Engineer: The target is a GntR family transcriptional regulator from Gammaproteobacteria, possibly a single domain of it: MTNLTITQIEEKLCAIIADVKRIASNDVSLNANDDFINKYHLTSMDAVSLSVRISEDFGFGFGQEAEDIDGLASFGSLTQLIQKRVA

The starting minibinder is: QNAAEREIRRMFREAERELKRYLKRKKVPKKKRKKILKEFRKEFKELAKELEGAEGKGPRERFKIEFRVLRKLFLSIIKIIRRAN

Predicted complex (target, then binder):
């Protein structure tokens, strides 16, 4: 009933990525196919910070499952992983 | 000395900065933050050997190993914060 839409998840993720990279939210632009880690030069520690923020904001332990890191392959795969985990 | 040691030191400095940022965001008192950072430095020494396992791997596998090790360390420190509360 209170399931987040893909658009809502995308908006939250862009805000988190902006915060992790210390840039303005308006400066983050991502489509489903984008390799956001390479596009915004996220390091492995940036990914850990992102993992912690996702866990806090969506209420599940991102990174606990082996498949979670595969979700980092693109913006779309991460969005869909989150939707699956919060359902 | 070598390239691997330089990378591990770089990762350490980066992880320490992110932990400081996390502690400030969670409004942990300054005195407690210093104590936690001391513990983090000790724990990182124990895990440095695991980060050496990323040496010689391709970029994707190196990223996975680094993520796994750094996440483990970060979460162990976060658990210490929660327990002390």
């Amino acid at each position: 009933m209170t399931n987040l839409t893909i658009t809502q998840i995308e908006e939250k993720l862009c805000a988190i990525i902006a915060d992790v990279k210390r840039i303005a939210s308006n400066d983050v632009s991502l489509n489903a196919n984008d390799d956001f880690i390479n596009k915004y030069h996220l390091t492995s520690m940036d990914a850990v910070s992102l993992s912690v923020r996702i866990s806090e904001d969506f209420g599940f332990g991102f990174g606990q499952e082996a498949e979670d890191i595969d979700g980092l392959a693109s913006f779309g795969s991460l969005t869909q992983l989150i939707q699956k985990r919060v359902a | 000395q070598n390239a691997a040691e330089r990378e591990i030191r770089r990762m350490f400095r980066e992880a320490e900065r992110e932990l400081k940022r996390y502690l400030k965001r969670k409004k942990v008192p300054k005195k407690k933050r210093k104590k936690i950072l001391k513990e983090f430095r000790k724990e990182f020494k124990e895990l440095a050997k695991e980060l050496e396992g990323a040496e010689g791997k391709g970029p994707r596998e190196r990223f996975k190993i680094e993520f796994r090790v750094l996440r483990k360390l970060f979460l162990s420190i976060i658990k210490i914060i929660r327990r002390a509360n």

Analyst: All structures and outcomes here are computed predictions, and none comes from a binding measurement.

Engineer: What does E14Q+I77V do? Binder Glu14 hydrogen-bonds to target Thr43 and rests against Met45, near the target's Asp46. Binder Ile77 has no steady contact.

Analyst: Predicted affinity is higher, and this design becomes the parent. Gln14 keeps those contacts and adds a hydrogen bond to Asp46, while Val77 stays off the target. Replacing an acid beside another acid with a neutral amide probably helps, though neither swap is isolated.

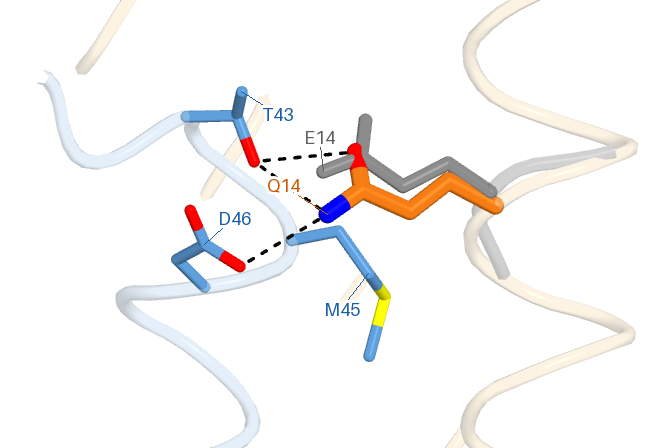
E14Q, with the old side chain gray, the new one orange, and target Thr43, Met45 and Asp46 blue. Throughout, dashed lines are the polar contacts of just the one model drawn; the text counts only contacts that most of the models share.

Engineer: And R21A+K26Q? Binder Arg21 lies against target Arg22, and binder Lys26 forms a salt bridge with target Glu56.

Analyst: Predicted affinity is much lower. Ala21 loses contact, Gln26 only grazes Glu56, and binder Glu18 loses its hydrogen bond to target Ser49. Any relief from separating the arginines seems outweighed by the lost packing and polar contacts.

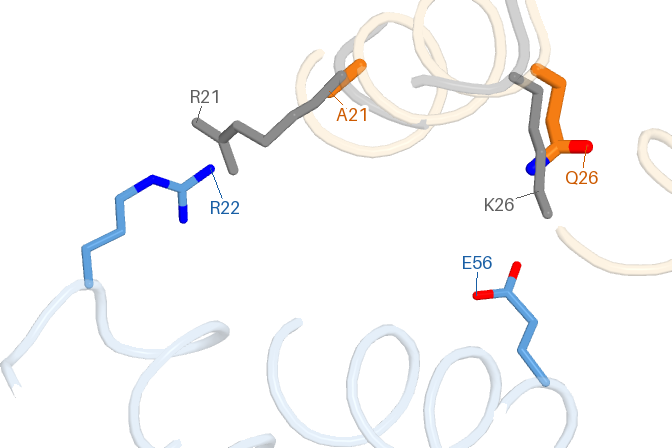
R21A+K26Q, with target Arg22 and Glu56.

Engineer: What about R25E+F67G? Binder Arg25 pairs with target Glu56, near the target's Arg53. Binder Phe67 nestles among target Ala47, Val48, Ser51, Ile69 and Leu72.

Analyst: That design has far lower predicted affinity. Neither new residue holds a contact, and the binder sits differently. Glycine has no side chain to cover the largely hydrophobic patch, and glutamate cannot form the salt bridge, so either could be responsible.

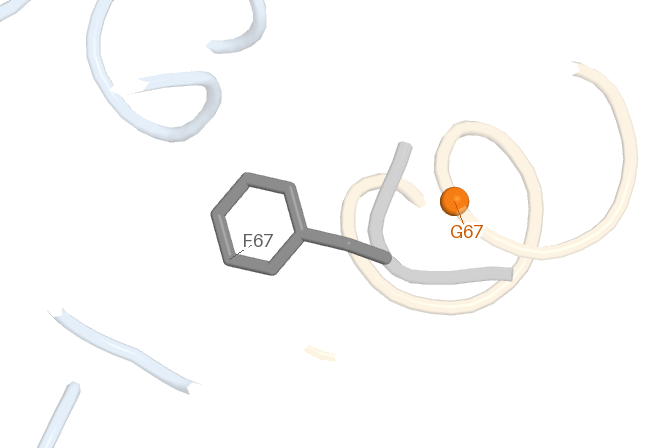
F67G, with the old binder overlaid on the new pose.

Engineer: How does R68I+R71F fare? Binder Arg68 brushes target Ile69. Binder Arg71 lies along target Val48, Gly63 and Gln64, and hydrogen-bonds to the backbone of target Phe62.

Analyst: It comes out lower in predicted affinity. Ile68 settles against Ile69, and Phe71 meets target Val48, Ser51, Phe62 and Gly63. A phenyl ring cannot donate the hydrogen bond, and the added packing may not make up for that.

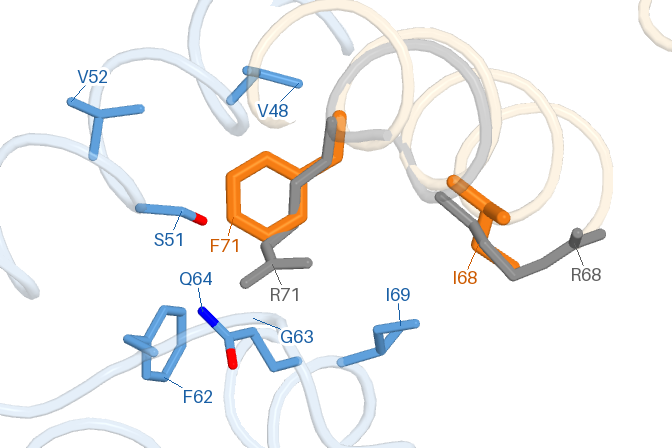
R68I+R71F, with target Val48, Ser51, Phe62, Gly63 and Ile69.

Engineer: And M11T+F67I? Binder Met11 just reaches target Ser44, while binder Phe67 covers the target patch around Val48 and Ile69.

Analyst: Predicted affinity is far lower. The binder cannot be placed reliably, so there are no new contacts to interpret. Since the glycine design also fares poorly, I suspect position 67 needs a large, flat ring, though both designs carry another swap.

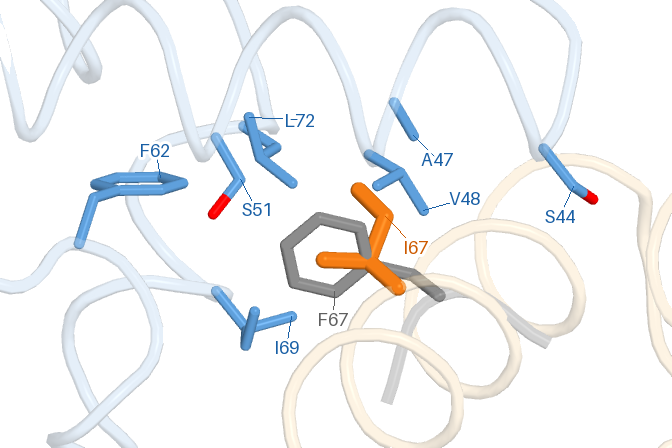
F67I, with target Ala47, Val48, Ser51, Ile69 and Leu72.

Engineer: What happens with E18K+R25D? Binder Glu18 touches target Met45 and hydrogen-bonds to Ser49, close to the target's Asp46. Binder Arg25 bridges to target Glu56.

Analyst: The pair gives much lower predicted affinity. Lys18 gains a salt bridge to Asp46 but gives up Ser49, and Asp25 has no steady partner. Both acids tried at position 25 lose Glu56, suggesting that a positive charge suits that spot.

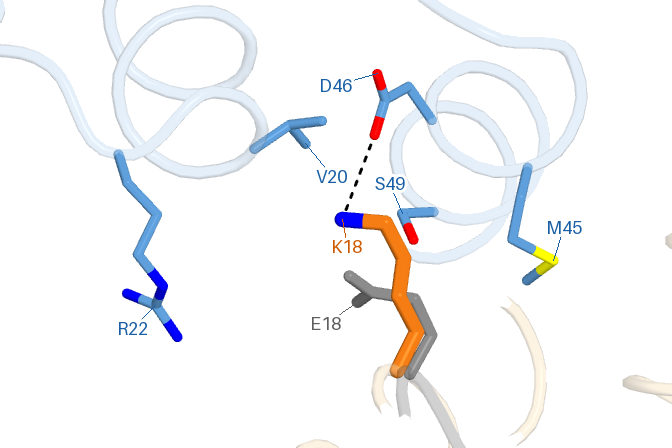
E18K, with target Arg22, Met45, Asp46 and Ser49.

Engineer: What about Q14W+R21Q? Binder Gln14 hydrogen-bonds to target Thr43 and Asp46, and binder Arg21 leans on target Arg22.

Analyst: Predicted affinity is lower by a wide margin. Trp14 touches target Met45 and Val48 without those hydrogen bonds, and Gln21 loses contact. Binder Ala15 and Glu18 also come away from Met45, so the bulky indole may disturb the fit of the first helix.

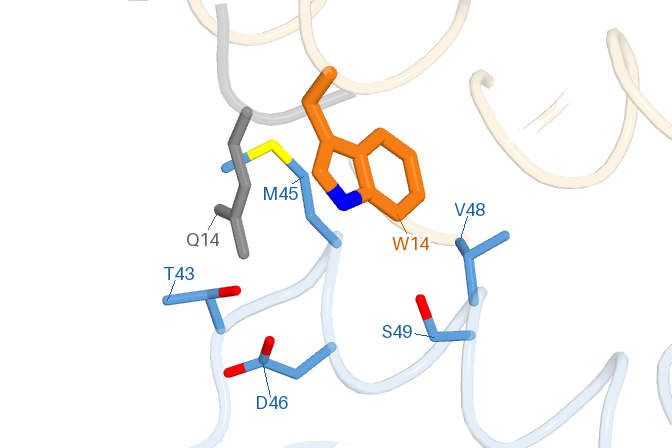
Q14W, with target Thr43, Met45, Asp46 and Val48.

Engineer: And R17D+V69Y? Neither Arg17, in the binder's first helix, nor Val69, in its third, steadily touches the target.

Analyst: This design has higher predicted affinity and becomes the parent, retaining E14Q+I77V. The new residues make no steady contact either, but binder Glu18 gains a salt bridge to target Arg22. Removing the neighbouring positive charge might free Glu18 to pair, although the contacts don't establish which swap matters.

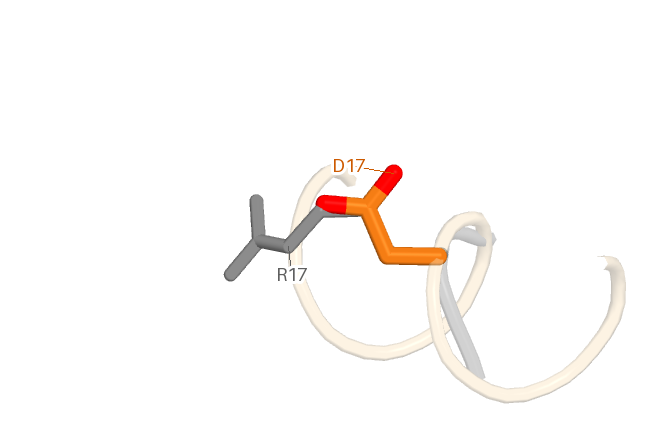
R17D, with no target residue near enough to draw.

Engineer: What does E66Q+R71F do? Binder Glu66 touches and hydrogen-bonds to target Ser44, and binder Arg71 bonds to the target's Phe62 backbone.

Analyst: Predicted affinity is lower than the parent's. Gln66 keeps its hydrogen bond, whereas Phe71 offers only packing. Binder Lys64 also loses a salt bridge to target Asp70. As in the earlier Phe71 design, the missing backbone bond is a plausible cause.

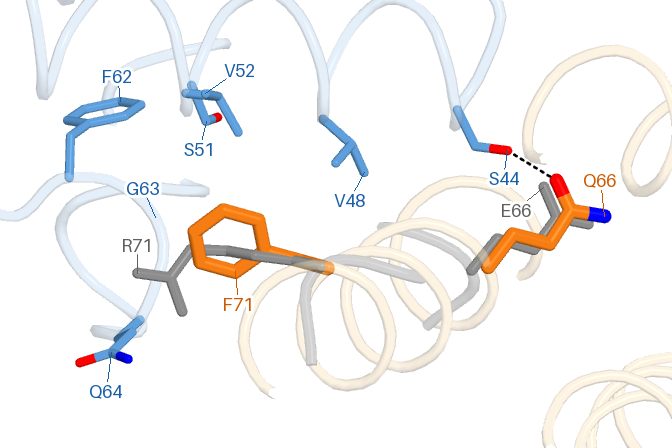
E66Q+R71F, with target Ser44, Val48, Ser51, Phe62 and Gly63.

Engineer: How about K26Q+R71F? In the parent, Lys26 pairs with target Glu56, and Arg71 reaches the target's Phe62 to Gln64 loop.

Analyst: Here predicted affinity is much lower. Gln26 hydrogen-bonds to Glu56, and Phe71 again lacks the backbone bond. The drop exceeds that of the other Phe71 designs, suggesting that a neutral hydrogen bond at position 26 is a poor substitute for a charge pair.

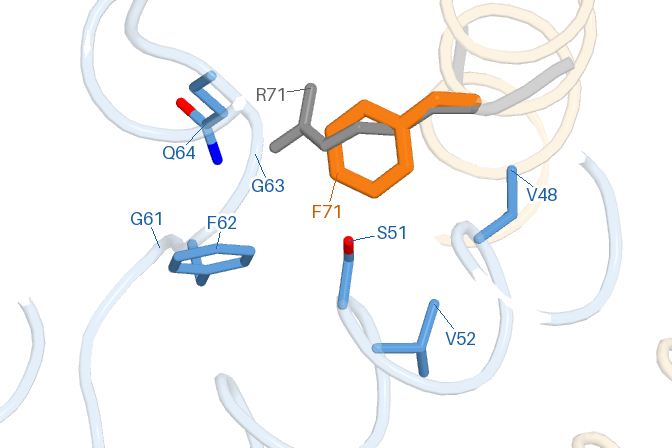
R71F, with target Val48, Ser51, Phe62, Gly63 and Gln64.

Engineer: And R9A+M11L? Binder Arg9 and Met11 have no steady target contact in this parent.

Analyst: Predicted affinity is about the same, so the parent stays. Ala9 remains off the target, Leu11 skims target Ser44 and Met45, and binder Lys64 loses its bridge to target Asp70. Both positions look peripheral, and that bridge may matter little.

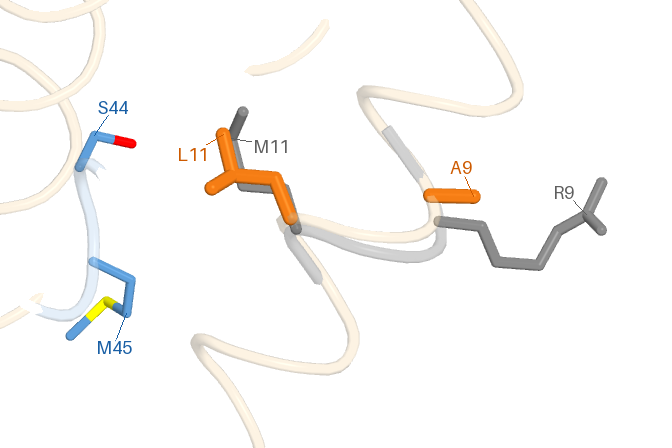
R9A+M11L, with target Ser44 and Met45.

Engineer: What about M11L+K26Q? Binder Met11 is off the interface, and binder Lys26 has its salt bridge to target Glu56.

Analyst: The result is far lower predicted affinity. Leu11 again grazes target Ser44 and Met45, while Gln26 holds no contact. Because M11L is tolerated alongside R9A, the lost salt bridge is the likelier cause.

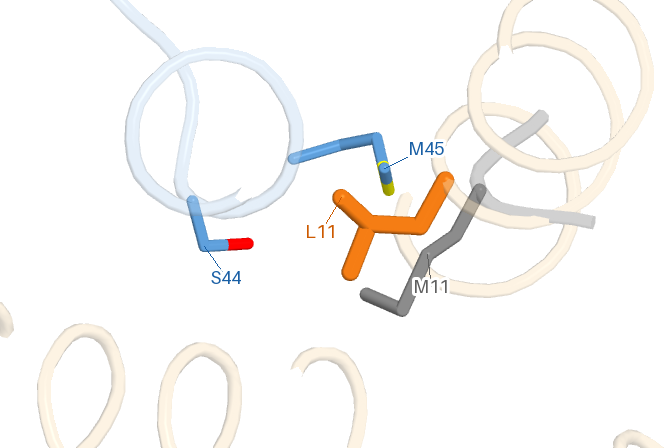
M11L, with target Ser44 and Met45.

Engineer: And K26Q+E66Q? Binder Lys26 pairs with target Glu56, and binder Glu66 hydrogen-bonds to target Ser44.

Analyst: Again predicted affinity is much lower. Gln66 preserves the Ser44 bond, but Gln26 hardly reaches Glu56. K26Q accompanies a large drop with each different partner swap, which points strongly to the lysine's charge.

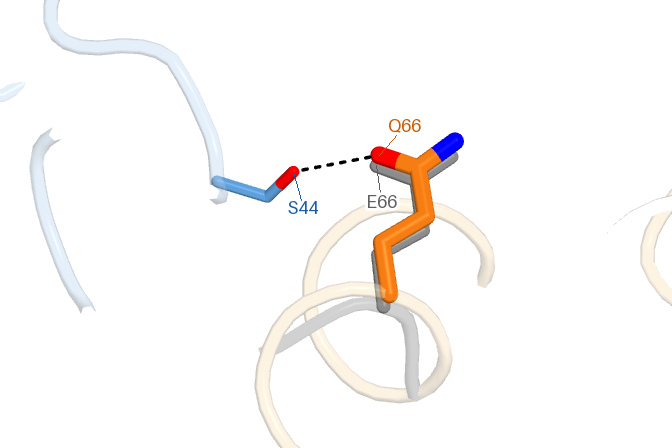
E66Q, with target Ser44.

Engineer: How does M11L+E66Q compare? Binder Met11 has no steady partner, and binder Glu66 sits against target Ser44.

Analyst: Predicted affinity is essentially unchanged, and the parent is kept. Leu11 lightly brushes target Thr43, Ser44 and Met45, and Gln66 still touches and hydrogen-bonds to Ser44. A serine hydroxyl can bond with an acid or an amide, which may explain the tolerance. This further implicates K26Q in the preceding designs.

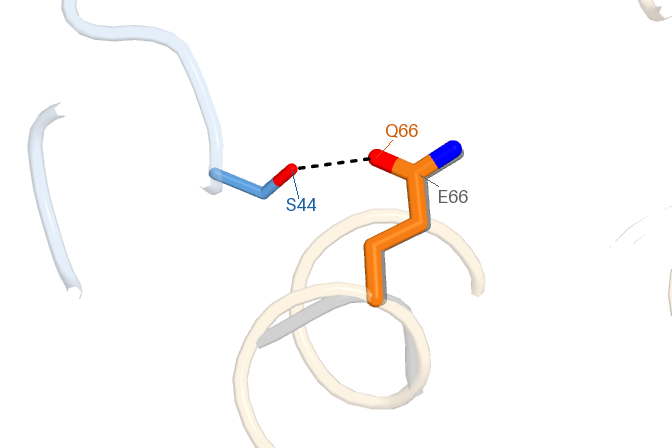
E66Q, shown beside target Ser44.

Engineer: What does K64F+R71Y do? Binder Lys64 touches target Ile69 and bridges to the target's Asp70. Binder Arg71 covers target Val48 and bonds to the target's Phe62 backbone.

Analyst: Predicted affinity stays roughly level, so neither swap is carried forward. Phe64 trades the salt bridge for packing against target Ile69 and Leu72. Tyr71 meets target Val48, Ser51 and Phe62 and keeps the backbone bond. Its hydroxyl may supply what phenylalanine lacks, though the swaps could also offset each other.

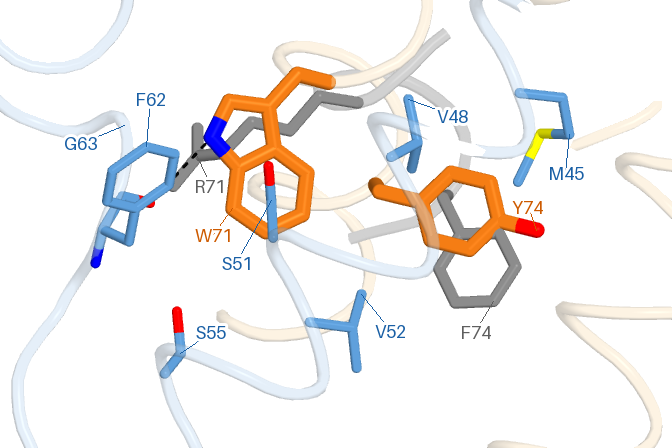
R71W+F74Y, with target Met45, Val48, Val52 and Phe62.

Engineer: And R71W+F74Y, which comes just before K64F+R71Y and shares its parent? Binder Arg71 has that backbone bond, and binder Phe74 rests on target Met45, Val48 and Val52.

Analyst: Its predicted affinity is far lower. Trp71 keeps the Phe62 bond and reaches Val52, but Tyr74 loses Val52, and binder Glu18 loses its bond to target Ser49. The backbone bond alone is evidently not enough. The indole's bulk or a hydroxyl on a hydrophobic surface may spoil the fit.

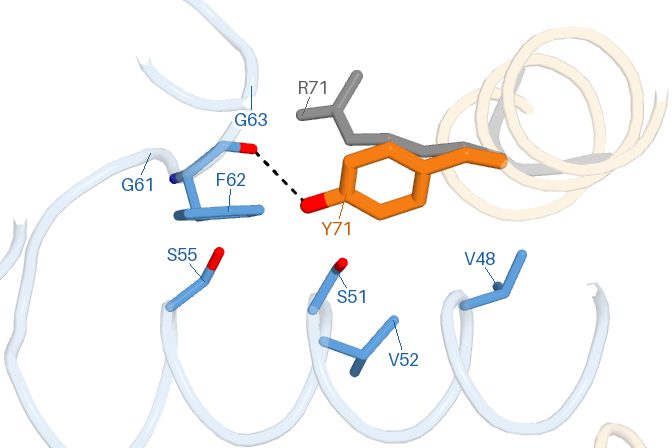
R71Y, with target Val48, Ser51, Phe62 and Gly63.

Engineer: What about E18Y+F74Y? Binder Glu18 pairs with target Arg22 and hydrogen-bonds to target Ser49, while binder Phe74 covers target Met45, Val48 and Val52.

Analyst: Predicted affinity is much lower. Tyr18 lies against Met45 and Ser49 with neither polar interaction, and Tyr74 again misses Val52. That recurring loss suggests phenylalanine fits better at position 74, though Tyr18 may share the blame.

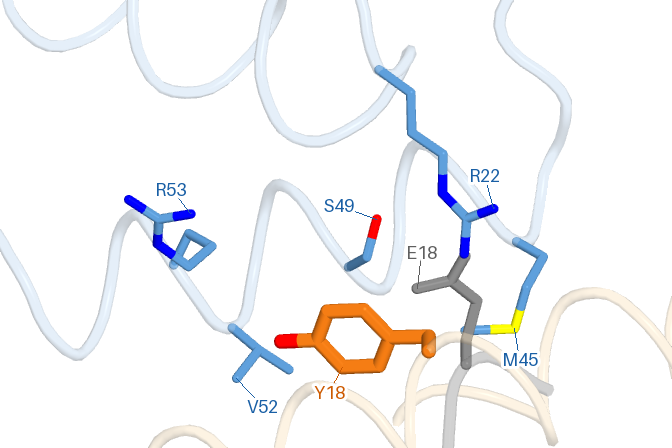
E18Y, with target Arg22, Met45, Ser49 and Val52.

Engineer: Which design is best overall?

Analyst: The one carrying E14Q+R17D+V69Y+I77V. Its predicted affinity is far higher than the starting design's, and its interface is modelled with confidence. Its sequence is: QNAAEREIRRMFRQAEDELKRYLKRKKVPKKKRKKILKEFRKEFKELAKELEGAEGKGPRERFKIEFRYLRKLFLSVIKIIRRAN

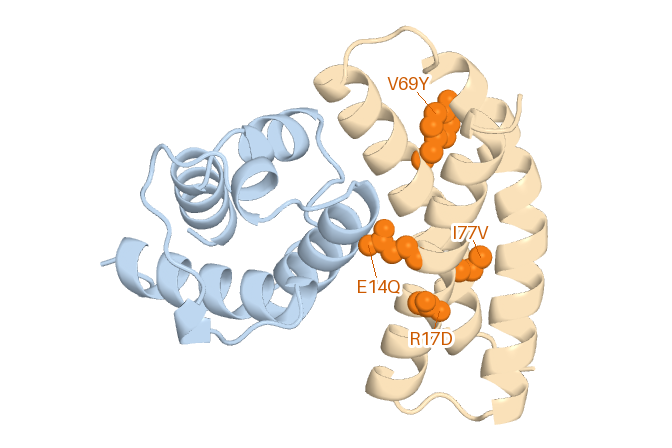
The final complex, with the target pale blue, the binder pale orange, and side chains that differ from the start as orange spheres.

Engineer: So what does this target want from a binder?

Analyst: The predictions favor a hydrophobic face on the binder's third helix: Phe63 against target Ile37 and Ala47, Phe67 between target Val48 and Ile69, Leu70 on target Met45, and Phe74 reaching target Val52. Binder position 71 appears to suit arginine or tyrosine, which both pack and donate a hydrogen bond to the target's Phe62 backbone.

On the first helix, they favor matched polar groups: neutral Gln14 for target Thr43 and Asp46, acidic Glu18 for target Arg22 and Ser49, and positive Arg25 and especially Lys26 for target Glu56. Binder positions 9, 11, 64 and 66 look more tolerant.

Because the swaps come in pairs, individual effects are inferred. Still, the predictions argue against neutralizing binder Lys26, placing an acid at 25, shrinking Phe67, putting bulky rings at 14 or 18, or using phenylalanine at 71 or tyrosine at 74.